# A minibinder against lachrymatory-factor synthase

This site on lachrymatory-factor synthase poses a mixed chemical problem. Its glycines, prolines and small aliphatic residues offer little side chain to grip, and they lie among aromatic rings and charged groups that are costly to strip of water.

Target sequence: MEQNISSEQKWEARVSTKLEKATAHQIWPLLKDFFGLHKWFPGLAVCYGIHGNNGEPGCVRYCAGSGIKADESNGDKPGPSWSTERLLAIDHSQMKFSYEIVDCNIGFKSYVSSMKVVPAGGGGGGGCVVEWCFRVDPVVGWKFEDLVGRYEVGLQLMTKKMEAAVSE

The starting binder had 70 residues and met the target through two helices and their adjoining loops.

Starting sequence: MFYGLKSPEFAEEFLKELFLHLRRKAGMSKEEAVERIEEFIEDYSGLSEEMAKIMKKAKEKFEEFAKKQR

Here is the predicted structure of the unmutated complex.
């Protein structure tokens, strides 16, 4: 008896950006503000807590904004992309946190992600690197490379805004 | 999961739906919702020349819509 078992393939990526004009200590306080993400992420119009205390594992944020929507082939009307997201773990000494999407209208299943700020070494000064990793089931209607590209652009835009805010 | 408003017409409808969301689910007053959306428009417009172009017309239509919500 022959059995064809298709392997389940997760989409997993890490994107990063380097900030030349901001240290990790300047960026981490902005990034760790789990309920305050809309201040920095240009495509995000609202972000607020719906459960627990900000920054404590188990807390949940509601996020809504312009973003990845199921395309027009699903008959969807224009409107916010939204998600509810639970903080899984946060490590202030490593400047890293992880979270999951509990519910959303953007077609993500089994989504887990992390963000980390890495101090820049060497070279005559300040700076840091912000890393954003995700793992998710393949997203219907999308190509992996397109999703990675959107994460890259989003990270660059967010960190540019953060850097500008702390460089003044 | 970010950005990506494709056209002025899509952006217009998005802003209207966002307003309804802020009023109904976030519990904002009309004035709070308008202020938040105007901040979003400015932030989004500052990202690139193309995004500013998309938002220019959408902003006008949103402001007309918002006036009628009073």
């Amino acid at each position: 008896m022959e059995q064809n078992i298709s392997s389940e393939q997760k989409w997993e990526a890490r994107v990063s950006t380097k900030l030349e004009k901001a240290t990790a200590h300047q960026i981490w306080p902005l990034l760790k503000d789990f309920f305050g993400l809309h201040k920095w992420f240009p495509g995000l119009a609202v972000c607020y807590g719906i459960h627990g205390n900000n920054g404590e594992p188990g807390c949940v944020r509601y996020c809504a904004g312009s973003g990845i929507k199921a395309d027009e082939s699903n008959g969807d009307k224009p409107g916010p992309s939204w998600s509810t997201e639970r903080l899984l773990a946060i490590d202030h000494s490593q400047m890293k946190f992880s979270y999951e999407i509990v519910d959303c209208n953007i077609g993500f299943k089994s989504y887990v992600s992390s963000m980390k700020v890495v101090p820049a070494g060497g070279g005559g000064g300040g700076g840091c690197v912000v890393e954003w990793c995700f793992r998710v089931d393949p997203v219907v209607g999308w190509k992996f490379e397109d999703l990675v590209g959107r994460y890259e652009v989003g990270l660059q835009l967010m960190t540019k805004k953060m850097e500008a805010a702390v460089s003044e | 999961m970010f950005y990506g408003l494709k056209s002025p017409e899509f952006a217009e409808e998005f802003l209207k739906e966002l307003f309804l969301h802020l009023r109904r689910k976030a519990g904002m007053s009309k004035e709070e919702a308008v202020e938040r959306i105007e901040e979003f428009i400015e932030d989004y417009s500052g990202l690139s020349e193309e995004m500013a172009k998309i938002m220019k017309k959408a902003k006008e239509k949103f402001e007309e819509f918002a006036k009628k919500q009073r």

All structures were generated by a model, and every effect on binding was predicted from them rather than measured. Replacements always refer to binder residues. Each design was made from, and compared with, the best design so far.

## The N-terminal loop and first helix

Phe2 to Tyr left predicted affinity about the same and was not kept. In the N-terminal loop, Phe2 had rested against target Phe41 and Gly154, whereas tyrosine found no consistent partner. The contacts did not explain why that loss was tolerated.

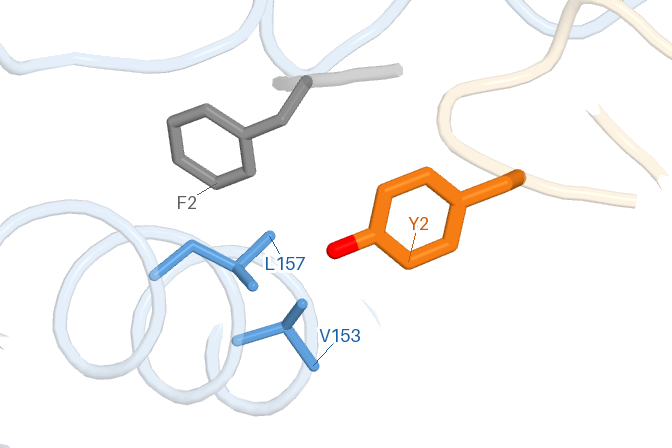
Phe2 to Tyr, with the old side chain gray, the new one orange, and target Val153 and Leu157 blue. Here and below, any dashes link polar atoms that lie close in one sampled model; the discussion ignores those that don't recur across predictions.

Met1 to Arg, Phe14 to Leu and Glu17 to Asp gave a far poorer predicted binder. In the first helix, Phe14 had covered target Gly65, Ser66, Gly79 and Pro80, and Glu17 had met target Gly79. The variant could not be placed reliably, but both shorter side chains may have covered this glycine-rich surface less well.

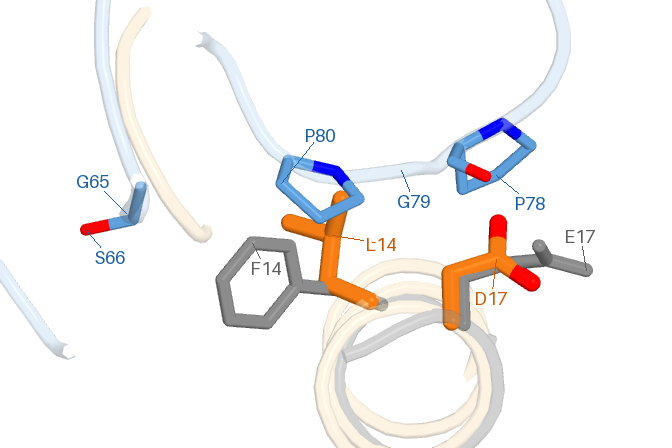
Phe14 to Leu and Glu17 to Asp, with target Gly65, Ser66, Gly79 and Pro80.

Phe2 to Pro, Gly4 to Asn and Leu22 to Phe were strongly disfavored by the calculation, and no dependable pose emerged. The first two replacements probably restricted the loop's backbone, while a ring at position 22 may have crowded target Val46, the leucine's partner.

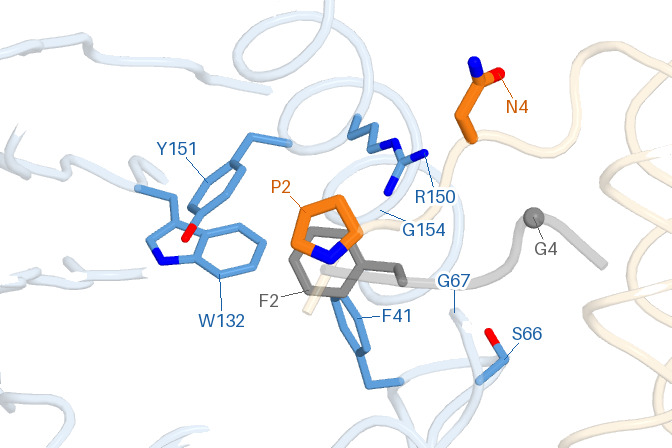
Phe2 to Pro and Gly4 to Asn, with target Phe41, Arg150 and Gly154.

With Leu5 to Met, Leu22 to Tyr and Ala26 to Ser, the modelled interaction got weaker. The original residues had touched target Ser66, Val46 and Tyr48, respectively. The new placement was uncertain, so a poor fit for another ring at position 22 remained only a possibility.

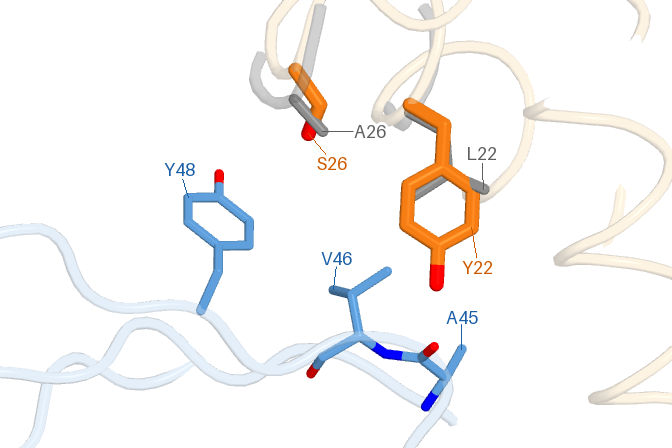
Leu22 to Tyr and Ala26 to Ser, with target Ala45, Val46 and Tyr48.

## Both helices and the connecting loop

Tyr3 to Lys, Leu18 to Tyr, Arg36 to Tyr and Asp43 to Tyr lowered predicted affinity sharply. Leu18 and Arg36 had both met target Ala45, and Asp43 had formed a salt bridge with target Lys161. Crowding by the rings or loss of the charge pair could have mattered, though there was no reliable pose to inspect.

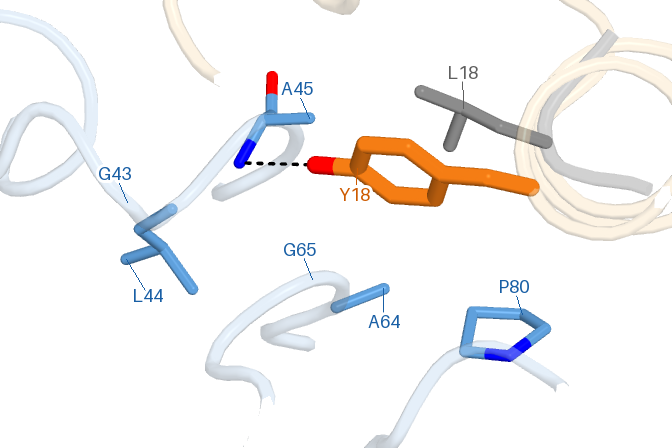
Leu18 to Tyr, with target Ala45, Ala64 and Pro80.

Glu17 to Gln, Lys25 to Arg, Asp43 to Asn and Gly46 to Glu made a better predicted binder, and all four were carried forward. In the connecting loop, Arg25 lay against target Tyr62, where lysine had made no lasting contact. Arginine's flat guanidinium group suits aromatic surfaces and may have contributed. Gln17 still met target Gly79, Glu46 had no partner, and Asn43 gave up the salt bridge, which was evidently dispensable here.

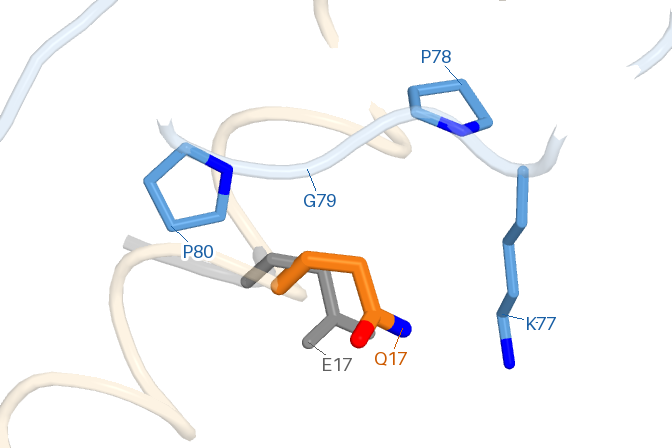
Glu17 to Gln, with target Lys77, Pro78, Gly79 and Pro80.

After Arg36 to Ala, Glu39 to Asn and Glu42 to Lys, all in the second helix, the modelled interaction got stronger, making this the best design so far. Arg36 had leaned on target Val46. Alanine only grazed it, and binder Met28 took up the contact, perhaps as a better nonpolar match. Positions 39 and 42 had no steady partners, and binder Gln17 lost its contact with target Gly79.

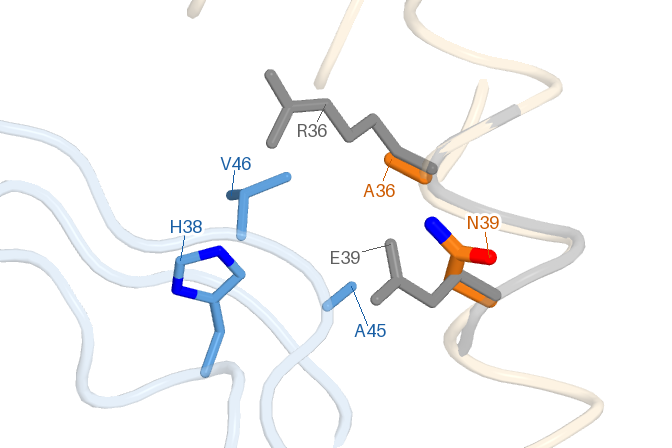
Arg36 to Ala and Glu39 to Asn, with target His38, Ala45 and Val46.

## Along the target loop from Ser66 to Pro80

Gly4 to Glu, Phe10 to Ser and Met28 to Phe gave lower predicted affinity. Phe10, in the first helix, had spanned target Glu72, Lys77 and Pro78, but serine only brushed the proline. Binder Arg25 also left target Tyr62 and Trp82. These losses apparently outweighed the new reach of Phe28 to target Tyr48.

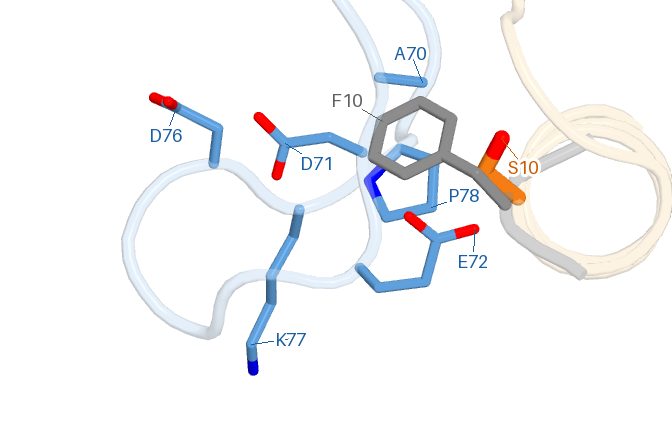
Phe10 to Ser, with target Glu72, Lys77 and Pro78.

Ser7 to Thr made no clear difference to predicted binding and was not retained. Serine had hydrogen-bonded to target Glu72, which threonine scarcely reached, suggesting that these loop-to-loop bonds added little.

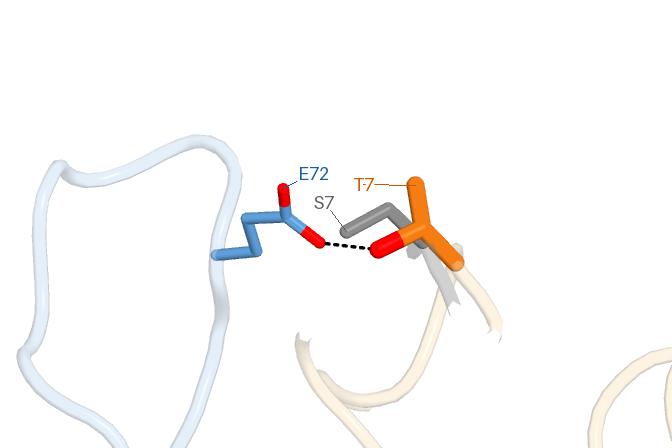
Ser7 to Thr, with target Glu72.

Phe10 to Asn, His21 to Val and Leu47 to Gly weakened the modelled interaction greatly. Asn10 lost most of the ring's packing. Val21 kept target Pro80 but lost histidine's hydrogen bond to target Tyr62 and its contact with Trp82. Gly47 had no side chain to cover target Pro42 and Leu157. Any of the three could have contributed.

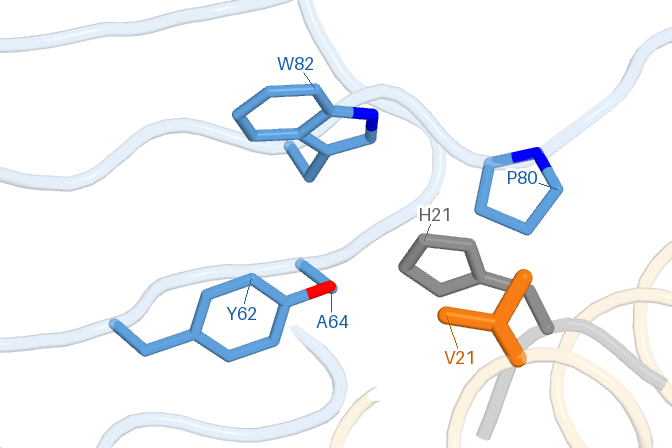
His21 to Val, with target Tyr62, Pro80 and Trp82.

Leu5 to Arg, Lys6 to Asp and Glu13 to Ser produced a much poorer predicted binder. Arg5 gained a salt bridge with target Asp76, but position 6 lost its backbone hydrogen bond to target Glu72. The binder also shifted, separating its Phe14 from target Gly65 and its Arg25 from target Tyr62. The new charge pair seemingly could not compensate.

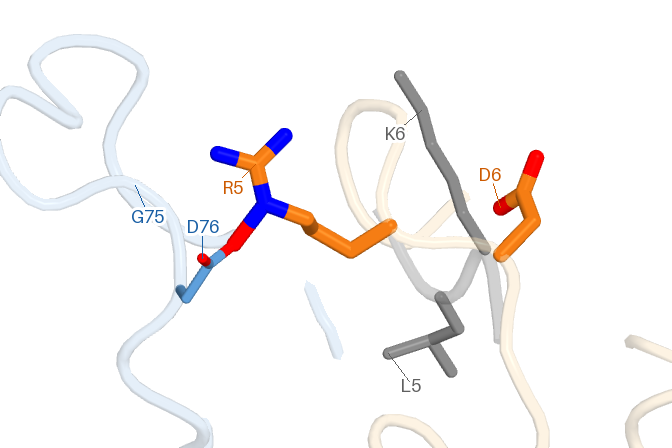
Leu5 to Arg and Lys6 to Asp, with target Gly75 and Asp76.

For Ser7 to Glu, Phe10 to Ile, Phe14 to Val and Arg25 to Met, predicted affinity was far lower. Positions 7, 10 and 25 lost their steady contacts, and Val14 met target Ser66 and Pro78 but no longer the glycines or Pro80. Branched side chains may follow this loop less well than flat rings do.

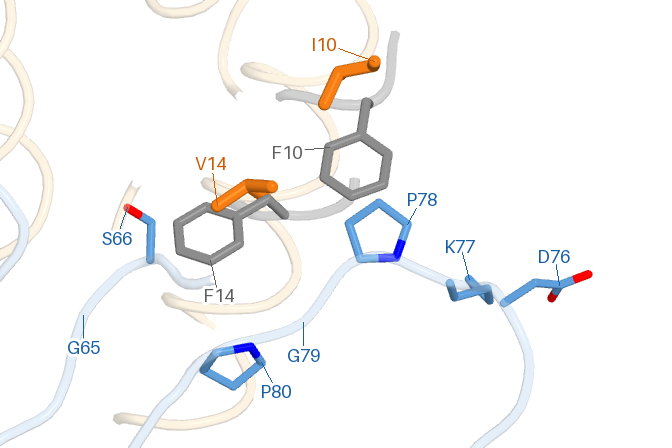
Phe14 to Val and Phe10 to Ile, with target Gly65, Ser66, Pro78 and Pro80.

## The patch at target Pro42 and the binder's N-terminus

Tyr44 to Leu was roughly neutral in the calculation and was set aside. Leucine settled against target Pro42, which tyrosine had only skimmed, and binder Phe40 gained target Leu44. The added contacts brought no clear benefit.

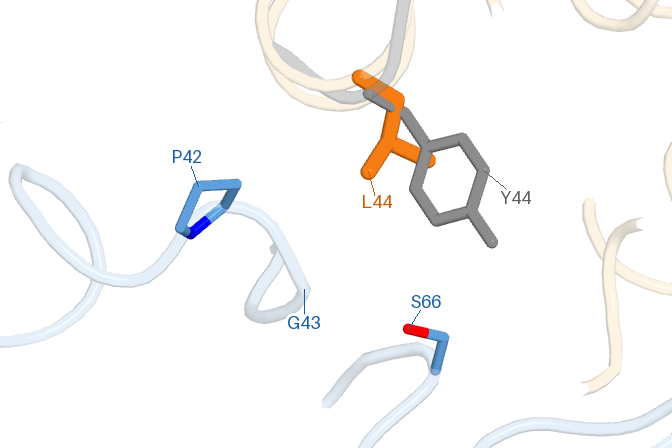
Tyr44 to Leu, with target Pro42, Gly43 and Ser66.

Tyr3 to Glu, Ser7 to Thr and Phe10 to Ser were disfavored by the calculation. Tyr3 had no steady partner by this stage, and Glu3 formed a salt bridge with target Arg150, but positions 7 and 10 lost hold of the target loop. Since Thr7 alone had been neutral, removal of the Phe10 ring was a plausible cause.

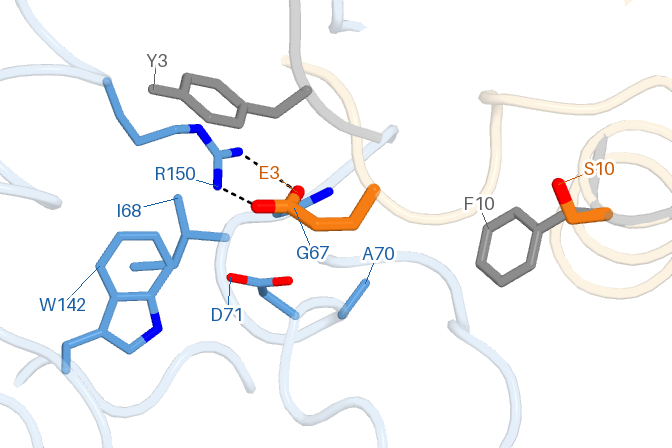
Tyr3 to Glu and Phe10 to Ser, with target Ala70, Asp71 and Arg150.

Tyr3 to Glu, Gly4 to Glu and Tyr44 to Leu raised predicted affinity and were carried forward. Glu4 hydrogen-bonded to target Ser66, where glycine had only skimmed the nearby loop. Binder Leu18 gained target Ala45 and binder Phe40 gained target Leu44, although the first helix lost contacts with target Pro78 and Gly65. Glu3 and binder Leu44 made only glancing contacts. Each replacement had appeared in a neutral or poorer design, so the benefit probably depended on context.

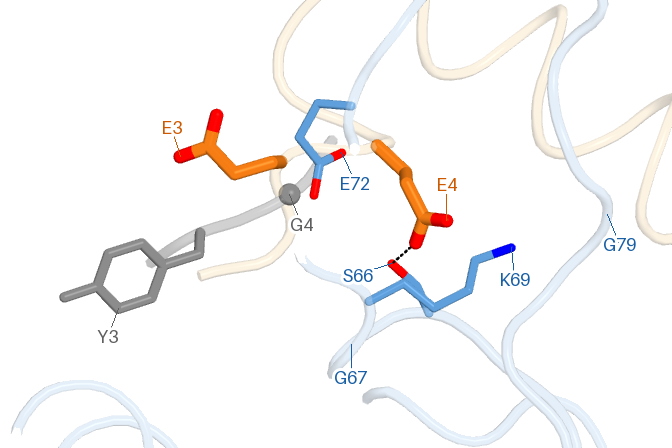
Gly4 to Glu and Tyr3 to Glu, with target Ser66, Lys69 and Glu72.

With Glu3 to Leu, Leu5 to Val, Arg25 to Lys and Phe40 to Asn, the modelled interaction became much weaker. Phe40 had lain across target Gly43, Leu44 and Ala45, whereas the small, polar asparagine reached only the alanine. Lys25 hardly engaged target Tyr62 and Trp82, and in the shifted pose binder Glu4 lost its hydrogen bond. The cost was probably shared.

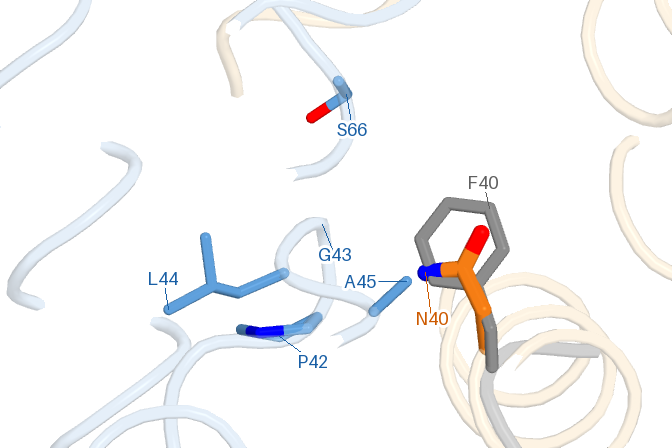
Phe40 to Asn, with target Gly43, Leu44 and Ala45.

Glu13 to Tyr, Leu18 to Trp and Phe40 to Glu yielded a far poorer predicted binder, with no trustworthy pose. Glu13 had touched target Lys77, and Leu18 target Ala45 and Pro80. Tryptophan may have been too bulky there, while Glu40 would have brought charge to a nonpolar patch.

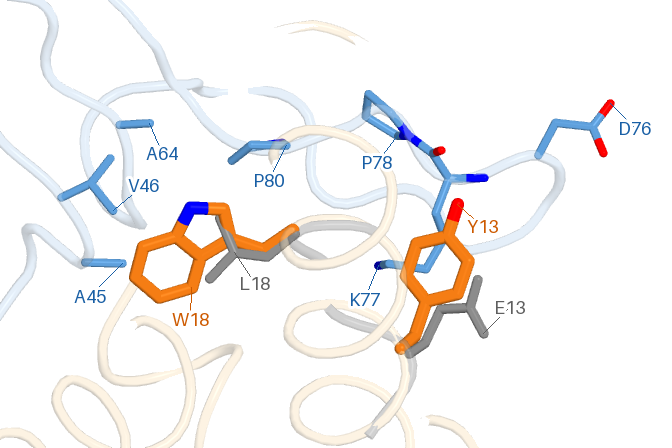
Leu18 to Trp and Glu13 to Tyr, with target Ala45, Lys77 and Pro80.

## The target's aromatic strands

Ala26 to Pro was favored by the calculation and kept. Alanine had grazed target Tyr48, and proline made no steady contact itself. Its neighbor Arg25, however, exchanged packing against target Trp82 for a hydrogen bond to target Tyr48. Proline restricts the backbone and may have helped by shaping the loop that presents the arginine.

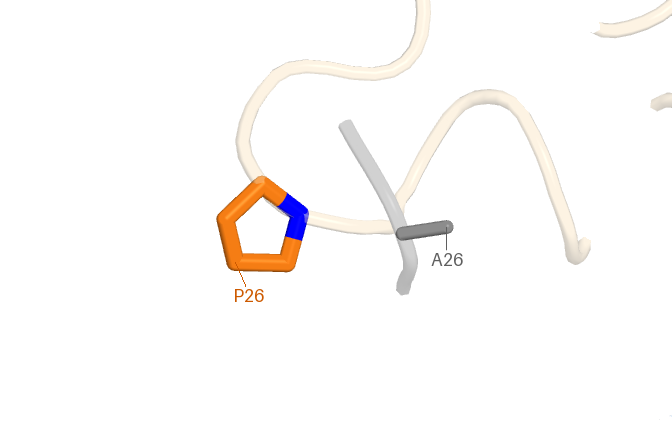
Ala26 to Pro, with no target residue close enough to be drawn.

Met1 to Glu, Leu22 to Met and Arg25 to Tyr left predicted affinity much lower. Glu1 lost methionine's contact with target Val153, while Met22 still met target Val46. Tyr25 lay against target Tyr62 and Trp82, with a backbone hydrogen bond to the former, but lacked arginine's charge and its bond to target Tyr48. Those losses may have outweighed the added packing.

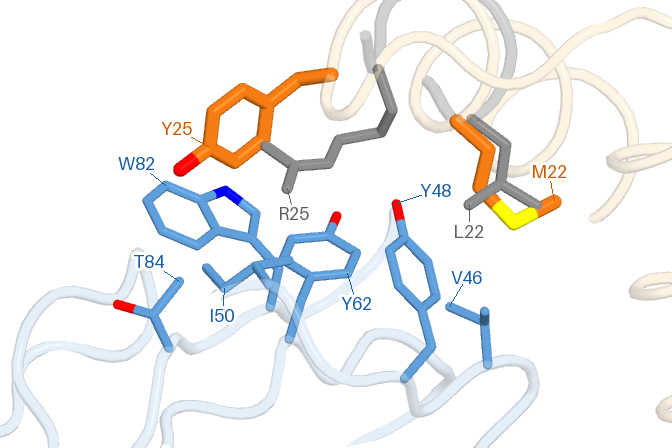
Arg25 to Tyr and Leu22 to Met, with target Val46, Tyr48, Tyr62 and Trp82.

## The whole interface

The design that introduced Pro26 was the best overall, a far better predicted binder than the start, with a confidently modelled interface. It also carried Glu3, Glu4, Gln17, Arg25, Ala36, Asn39, Lys42, Asn43, Leu44 and Glu46.

Final sequence: MFEELKSPEFAEEFLKQLFLHLRRRPGMSKEEAVEAIENFIKNLSELSEEMAKIMKKAKEKFEEFAKKQR

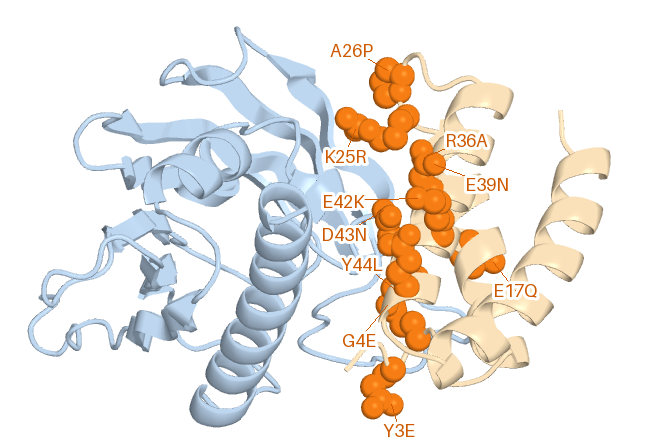
The final complex, with the target pale blue, the binder pale orange, and side chains that differ from the start as orange spheres.

The predictions favored a nonpolar center: binder Phe14 over target Ser66 and Pro80, binder Phe40 across target Gly43 to Ala45, and leucines at 18, 22 and 47 against target Pro80, Val46 and Pro42. Around it they favored hydrogen bonds, from binder His21 to target Tyr62, from Arg25 (beside Pro26) to target Tyr48, and from Asn43 to target Lys161. Binder glutamates at 4 and 13 paired with target Lys69 and Lys77.

The calculation disfavored designs that removed the rings at binder positions 10, 14 or 40, put aromatics at 18 or 22, or replaced Arg25, even when new salt bridges formed elsewhere. Because these replacements came in groups, they are inferred preferences, and only Pro26 improved predicted binding in isolation.